# Nanobody substitutions against a Microbacteriaceae Mrr domain protein

The starting design is a 114-residue nanobody that sits against a helix and neighbouring loops of its target, a type IV restriction endonuclease Mrr domain-containing protein from Microbacteriaceae. All structures and binding effects described here are computed, not measured.

Target sequence: MNADTIVHTLDTAQLTYVTEDDLQAEILTALAEAGVEARREVRLSDDRSRIDLMAGRVGIEVKTDGGWADVIRQLTRYANCAEIDELVLVTTRTRHHHLPAVLGGKPVHLVSLIGGAL

Starting nanobody: DVQLQESGGGLVQAGGSLRLSCAASGSNFRKILVGWWRQAPGKEREFVARITNRKRIKLADSVKGRFTISIDSAENTLALQMNRLKPEDTAVYYCFAADDTVYWGQGTQVTVSS

This is the structural model for those sequences.
């Protein structure tokens, strides 16, 4: 399982949503359509973090709001967990688009859903 | 843990109709995303339709205009109305529910003869 498959799947899925919770459910089903099993609301090994979705060793975080610096701090915290090999940020906000390609030594990928809301 | 059971499959002539049902225990269909997939012999599993608690519906292009998906909230059942069936619709149809992960039913066979 790698993040490229996940990014491609989500870029082409034409996701629809009203809330962040809706978006997570749409992501879960889009991944399942592509044969990628994922789980929601996964507690990480640092005993304090909970990431929105995990597909194998790829962590997926969904943001419909929030500041860039806060998102970076959160993703860096996740990247430091041993079960994470790569991260994907799914965002509805352009302010998240200047995401570093690596955090905590691990690849970080972006999926932008600008204009996908109902 | 969510358990799903499909019913309503069978043999039908091309041009005919069938209605599939899916009953659930362990989750409320009104609160989660639910839908249908199918798998024909020798082919990969294929998305058919899904619906959310806010009645947002997505259908595969191959079934738009022919299939309708709905939830009976009082009975906690999911339905798929299949009209103008074609031999290409022959497959095992699976109910699915997206809760903490995706749960699948055991499947029901639909066979469309020409």

Numbering runs sequentially along each chain, not by an antibody scheme. Of the nanobody's three binding loops, CDR1 rests Leu33 on target Ala25 and Glu26. In CDR2, Arg50 and Arg54 form salt bridges with target Glu26 and Asp22. CDR3 lays Phe96 and Val102 on the helix, while Asp100 and Thr101 hydrogen-bond to the target's backbone at Arg40 and Ala38. Framework Trp37 covers target Ala32 and Glu33.

Each round makes substitutions in the template, the best nanobody so far, and is compared with it.

## Round 1: p.Thr52Gln/p.Val102Pro

What do glutamine in CDR2 and proline in CDR3 do together?

Result: The variant is predicted to bind much worse, and no reliable pose emerges. In the template, Thr52 only grazes target Glu26, while Val102 lies against target Leu28 and Ala32. Proline may distort that part of CDR3, but the pair cannot be separated here.

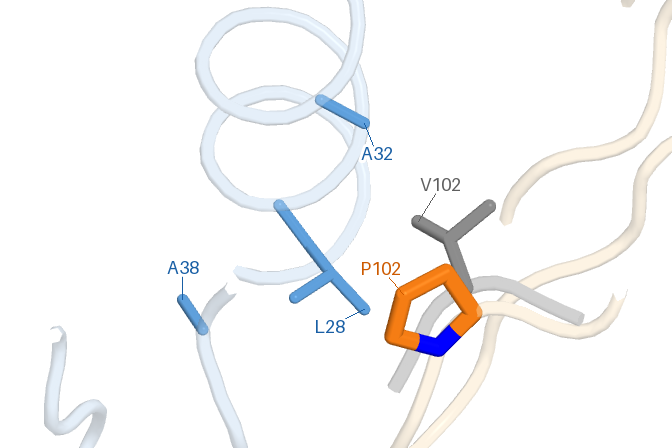
Binder p.Val102Pro, laid onto the template's pose near target Leu28, Ala32 and Ala38, with the old side chain gray, the new one orange and target residues blue. These views use one predicted model apiece and draw its polar contacts as dashes; a bond that most other predictions lack is treated as absent in the text.

## Round 2: p.Leu33Pro/p.Arg50Leu

How does proline in CDR1 fare alongside leucine in CDR2?

Result: Computed binding goes down sharply, leaving no dependable placement. Leu33 packs against target Ala25 and Glu26, and Arg50 pairs with that same glutamate. Leucine cannot form a salt bridge and proline constrains the backbone, so either could be responsible.

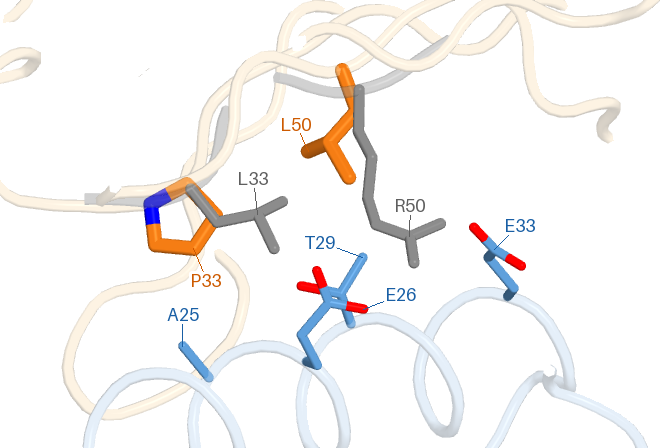
Binder p.Leu33Pro/p.Arg50Leu near target Ala25, Glu26, Thr29 and Glu33.

## Round 3: p.Asp100Leu

What happens when a CDR3 aspartate becomes leucine?

Result: This design is predicted to bind better and becomes the template. The salt bridge to target Arg39 disappears, but Leu100 keeps the backbone hydrogen bond to target Arg40 and adds packing against Arg40 and Glu41. Binder Arg56 also gains a hydrogen bond to the target's Thr16 backbone. Charged residues have nonpolar stems, and covering these may be worth more than the lost ion pair.

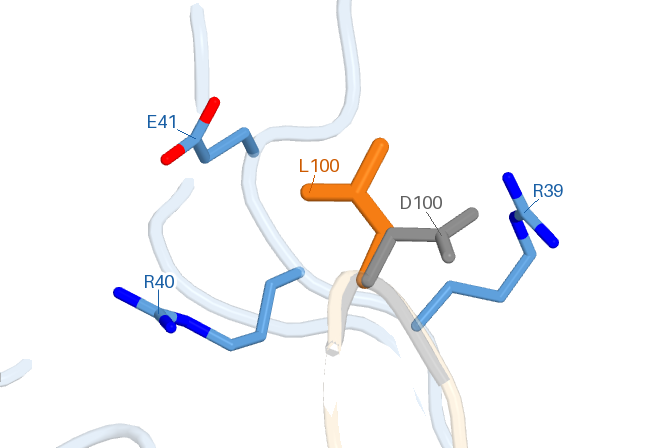
Binder p.Asp100Leu beside target Arg39, Arg40 and Glu41.

## Round 4: p.Thr52Tyr/p.Thr101Asn

What follows from replacing a threonine in both CDR2 and CDR3?

Result: The pair is predicted to be severely damaging, and the pose becomes uncertain. Thr52 has little contact, whereas Thr101 hydrogen-bonds to the target's Ala38 backbone and leans on Arg39. Tyrosine's bulk or asparagine's different hydrogen-bonding geometry could be the cause.

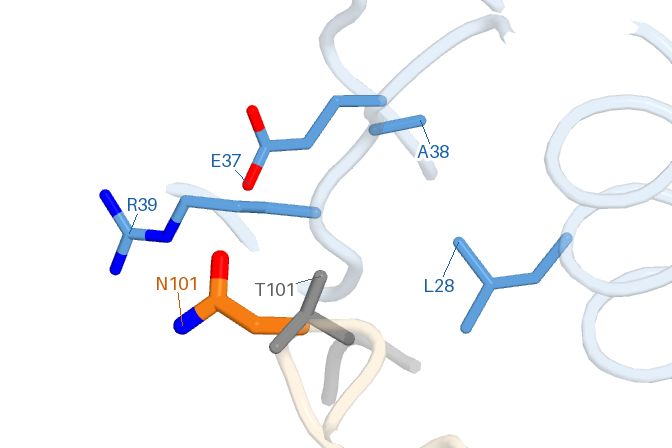
Binder p.Thr101Asn near target Leu28, Glu37, Ala38 and Arg39.

## Round 5: p.Leu33Ser/p.Leu100Trp

What if one leucine shrinks and another grows?

Result: Computed binding falls steeply, with no trustworthy pose. Serine offers little to replace Leu33's packing on target Ala25, Glu26 and Thr29. Tryptophan may also be too large for Leu100's place beside target Arg40 and Glu41.

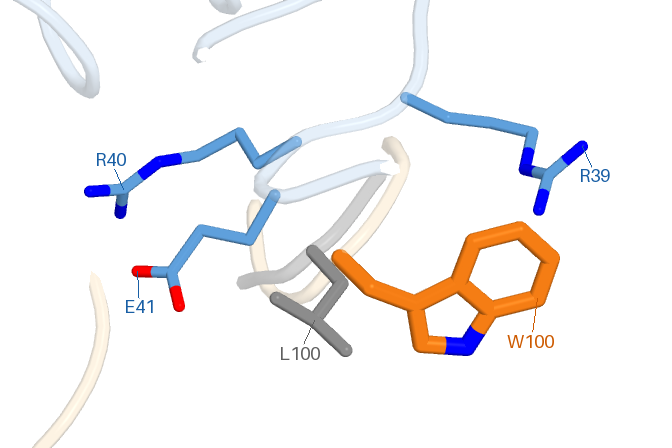
Binder p.Leu100Trp near target Arg39, Arg40 and Glu41.

## Round 6: p.Arg50Leu/p.Asn53Ile

How does a more hydrophobic CDR2 perform?

Result: It is predicted to bind worse. Arg50's salt bridges to target Glu26 and Glu33 give way to faint contact with Glu26 and Thr29. Ile53 packs against target Asp21 and Asp22, where asparagine only brushed Asp22, but binder Arg56 loses its bonds to target Thr16 and Glu26. This acidic surface seems to prefer polar partners.

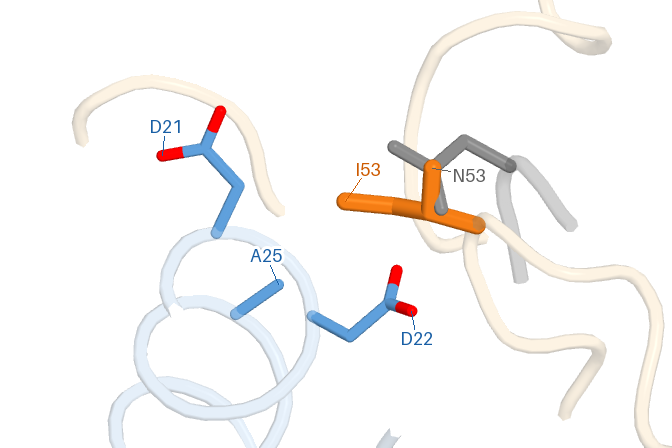
Binder p.Asn53Ile beside target Asp21, Asp22 and Ala25.

## Round 7: p.Ala98Ile

What does a larger, branched residue do at this CDR3 position?

Result: The substitution is predicted to be highly damaging, and the nanobody has no convincing placement. Ala98 lightly touches target Leu28 and Thr29. Light contact need not mean spare room, and isoleucine may disturb how the loop sits against the helix.

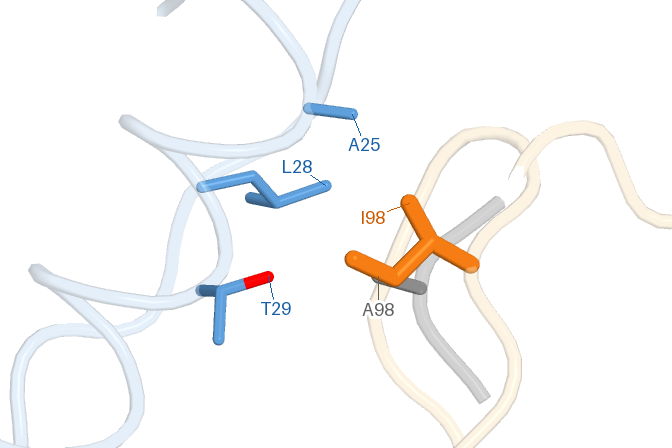
Binder p.Ala98Ile near target Ala25, Leu28 and Thr29.

## Round 8: p.Arg54Ser/p.Leu100Ile

What comes of serine in CDR2 with isoleucine in CDR3?

Result: Computed binding goes up, and both substitutions enter the template. Arg54 had by now only slight contact with target Thr19 and Asp22. Ser54 packs on target Val18 and hydrogen-bonds to Asp22, while binder Asn53 gains a bond to target Asp21. Ile100 keeps the backbone bond to target Arg40 but loses leucine's packing, and binder Arg56 releases target Thr16 and Glu26. The new contacts point to serine, though its effect is not isolated.

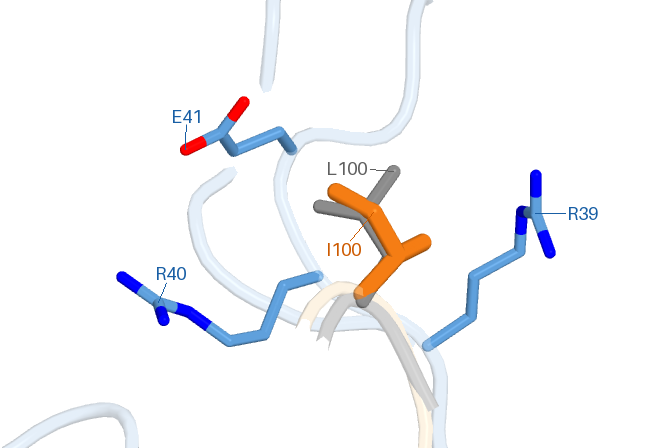
Binder p.Leu100Ile beside target Arg39, Arg40 and Glu41.

## Round 9: p.Leu33Arg

How does a positive charge in CDR1 affect the complex?

Result: The nanobody is predicted to bind far worse. Arg33 forms a salt bridge with target Asp22 and still packs on Ala25, but gives up leucine's packing on Glu26. Binder Asn53 and Ser54 lose their contacts with target Asp21 and Val18, although Arg56 regains target Thr16. The new ion pair apparently cannot replace a compact hydrophobic fit.

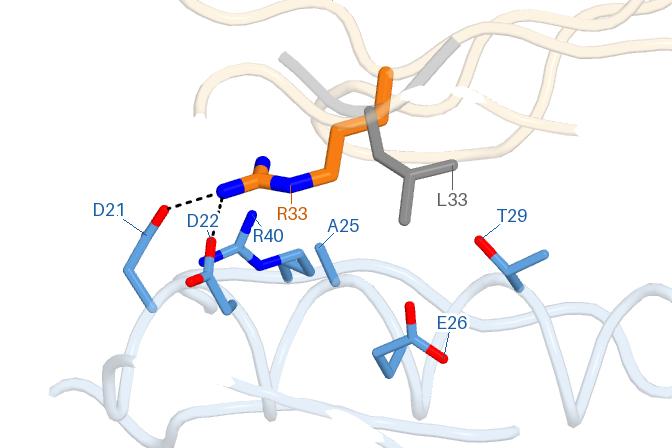
Binder p.Leu33Arg near target Asp22, Ala25 and Glu26.

## Round 10: p.Leu33Asp/p.Ala98Ile

What is the effect of aspartate in CDR1 with isoleucine in CDR3?

Result: Computed binding drops heavily. Asp33 scarcely reaches target Ala25 and brings a negative charge to an acidic helix. Ile98 packs on target Ala25 and Leu28, and binder Arg56 pairs with target Asp22, but binder Phe96 and Ser54 lose their packing on target Thr29 and Val18. Both substitutions may contribute to the loss.

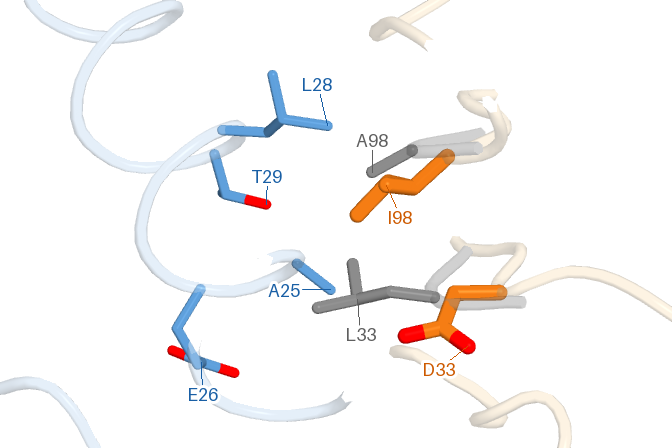
Binder p.Leu33Asp/p.Ala98Ile beside target Ala25, Glu26, Leu28 and Thr29.

## Round 11: p.Leu33Glu/p.Val102Pro

How do glutamate in CDR1 and proline in CDR3 combine?

Result: Together they are predicted to be very damaging, and no pose can be trusted. Leu33 and Val102 both supply nonpolar packing on the target helix. Glutamate could be repelled by target Glu26, while proline could disrupt the fit against target Leu28 and Ala32.

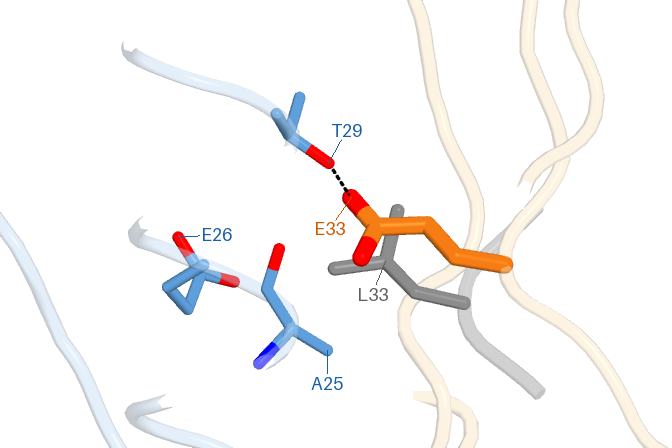
Binder p.Leu33Glu near target Ala25, Glu26 and Thr29.

## Round 12: p.Thr52Gln

What does this CDR2 glutamine do alone?

Result: It is predicted to be tolerated, with binding about unchanged, so the template stays. Gln52 packs on target Asp22, which threonine only skimmed, and hydrogen-bonds to its backbone. Binder Asn53 switches from target Asp21 to Asp22, Arg56 bonds to target Thr16, and Ser54 leaves target Val18. Gains and losses seem to cancel. This casts suspicion on proline in round 1, although the template differed then.

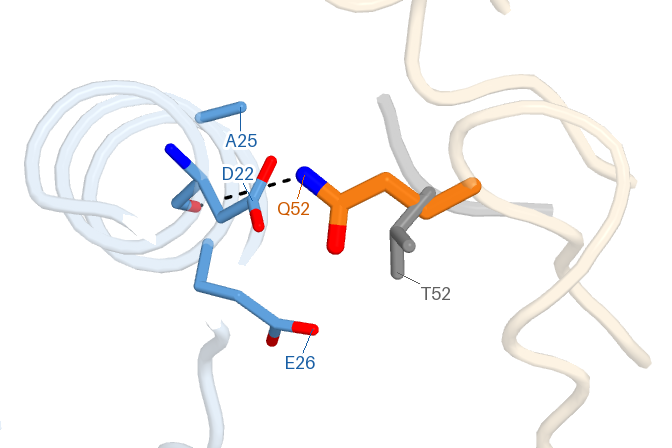
Binder p.Thr52Gln beside target Asp22, Ala25 and Glu26.

## Round 13: p.Ala98Tyr/p.Thr101Lys

What happens when CDR3 takes on tyrosine and lysine?

Result: The variant is predicted to bind much worse and lacks a credible pose. Tyrosine may crowd the target helix, which Ala98 just touches. Lysine may forfeit Thr101's bond to the target's Ala38 backbone while bringing positive charge near target Arg39.

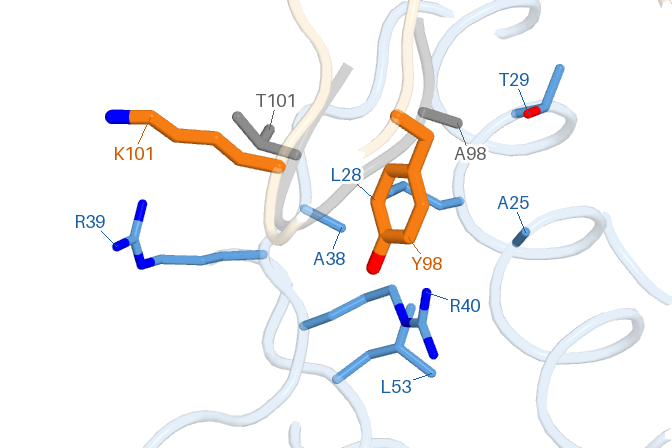
Binder p.Ala98Tyr/p.Thr101Lys, laid onto the template's pose near target Leu28, Thr29, Ala38 and Arg39.

## Round 14: p.Ile32Leu/p.Ile100Leu

Does it matter if isoleucine becomes leucine in CDR1 and CDR3?

Result: The exchange is predicted to be advantageous, and both leucines are carried forward. Position 32 has no stable target contact before or after. Leu100 retains the backbone bond and restores packing on target Arg40 and Glu41, while binder Arg56 bonds to target Thr16. Leucine, branching farther from the backbone, may fit better at 100, but position 32 could contribute indirectly.

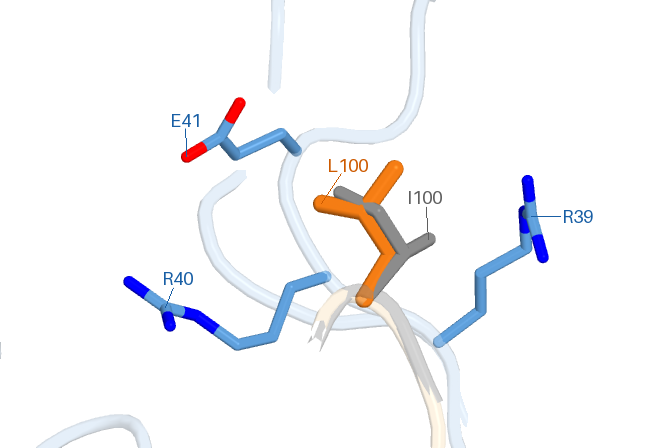
Binder p.Ile100Leu beside target Arg39, Arg40 and Glu41.

## Round 15: p.Arg50Lys/p.Thr101His

How do lysine in CDR2 and histidine in CDR3 fare?

Result: Computed binding goes down. Lys50 preserves the salt bridge to target Glu26. His101 packs on target Arg39 but lacks threonine's hydrogen bond to the Ala38 backbone, and binder Val102 adds contact with target Thr29. The missing bond is a plausible cause, though lysine is not cleared.

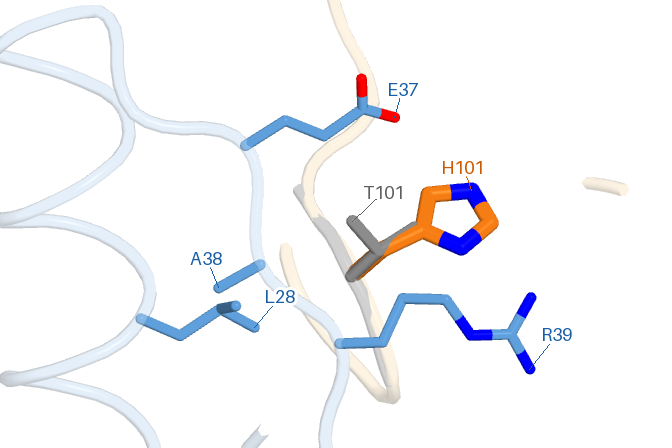
Binder p.Thr101His near target Leu28, Glu37, Ala38 and Arg39.

## Round 16: p.Asp99Tyr

What does an aromatic ring do in place of this CDR3 aspartate?

Result: The design is predicted to bind worse. Either residue makes only marginal contact with target Leu28 and Arg40. Elsewhere, binder Arg45 and Lys58 lose hydrogen bonds to the target's Ala32 backbone and Thr16, suggesting an indirect shift in how the nanobody sits.

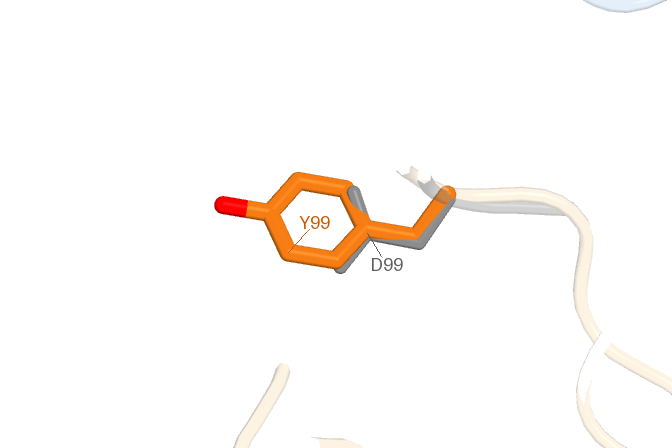
Binder p.Asp99Tyr, with no target residue close enough to draw.

## Round 17: p.Lys31Phe

What if a CDR1 lysine becomes phenylalanine?

Result: This substitution is predicted to be damaging. Neither residue contacts the target consistently. Binder Leu32 gains packing on target Asp21 and Ala25, and Asp99 a bond to target Arg40, but binder Asn53, Ser54 and Arg56 lose contact with target Asp21, Val18 and Leu118, respectively. These trades do not clearly explain the decline.

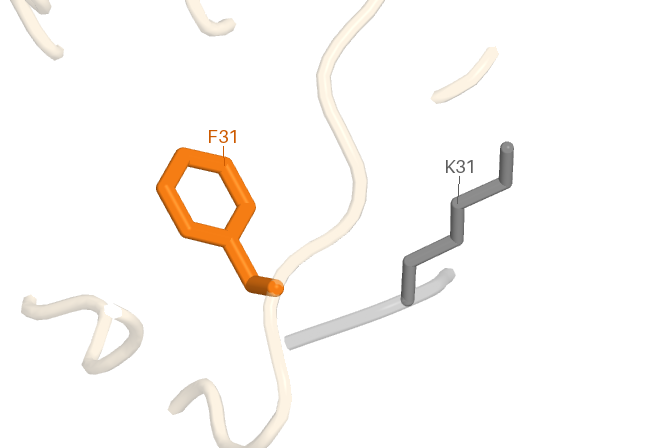
Binder p.Lys31Phe, with no target residue close enough to draw.

## The final design

The best design comes from round 14 and carries p.Ile32Leu/p.Arg54Ser/p.Asp100Leu. It is predicted to bind far better than the start, with a confidently modelled interface.

Final nanobody: DVQLQESGGGLVQAGGSLRLSCAASGSNFRKLLVGWWRQAPGKEREFVARITNSKRIKLADSVKGRFTISIDSAENTLALQMNRLKPEDTAVYYCFAADLTVYWGQGTQVTVSS

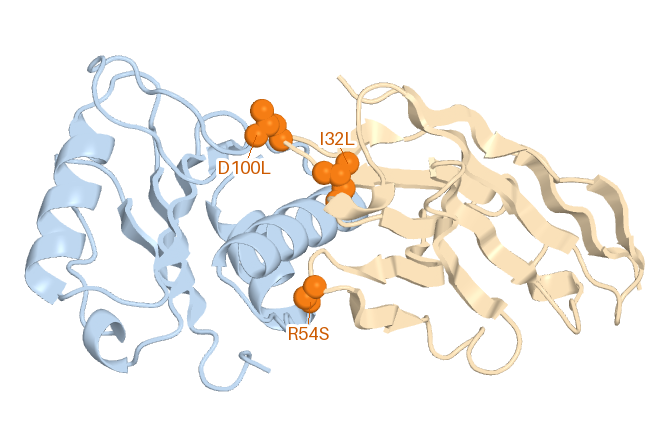
The final complex, with the target pale blue, the binder pale orange and side chains that differ from the start as orange spheres.

## What this target wants

The predictions favor hydrophobic packing along the target helix from Ala25 to Glu33, supplied by binder Leu33, Trp37, Phe96 and Val102, with a small alanine at 98. They favor polar partners around the target's acidic residues: binder Arg50 for Glu26, Asn53 for Asp21 and Ser54 for Asp22. Binder Arg56 and Lys58 hold target Thr16, and Arg45 reaches the target's Ala32 backbone. Along the target loop from Ala38 to Glu41, the preferred arrangement combines hydrogen bonds to the backbone from binder positions 100 and 101 with leucine and threonine side chains there.

The computed outcomes argue against arginine at binder position 33, isoleucine at 98 and aromatic residues at 31 or 99. Other replacements at 33, 50 and 101, along with proline at 102, fare poorly but appear only in pairs, so those cautions are less certain. An added salt bridge is no guarantee of better predicted binding, especially when it costs packing.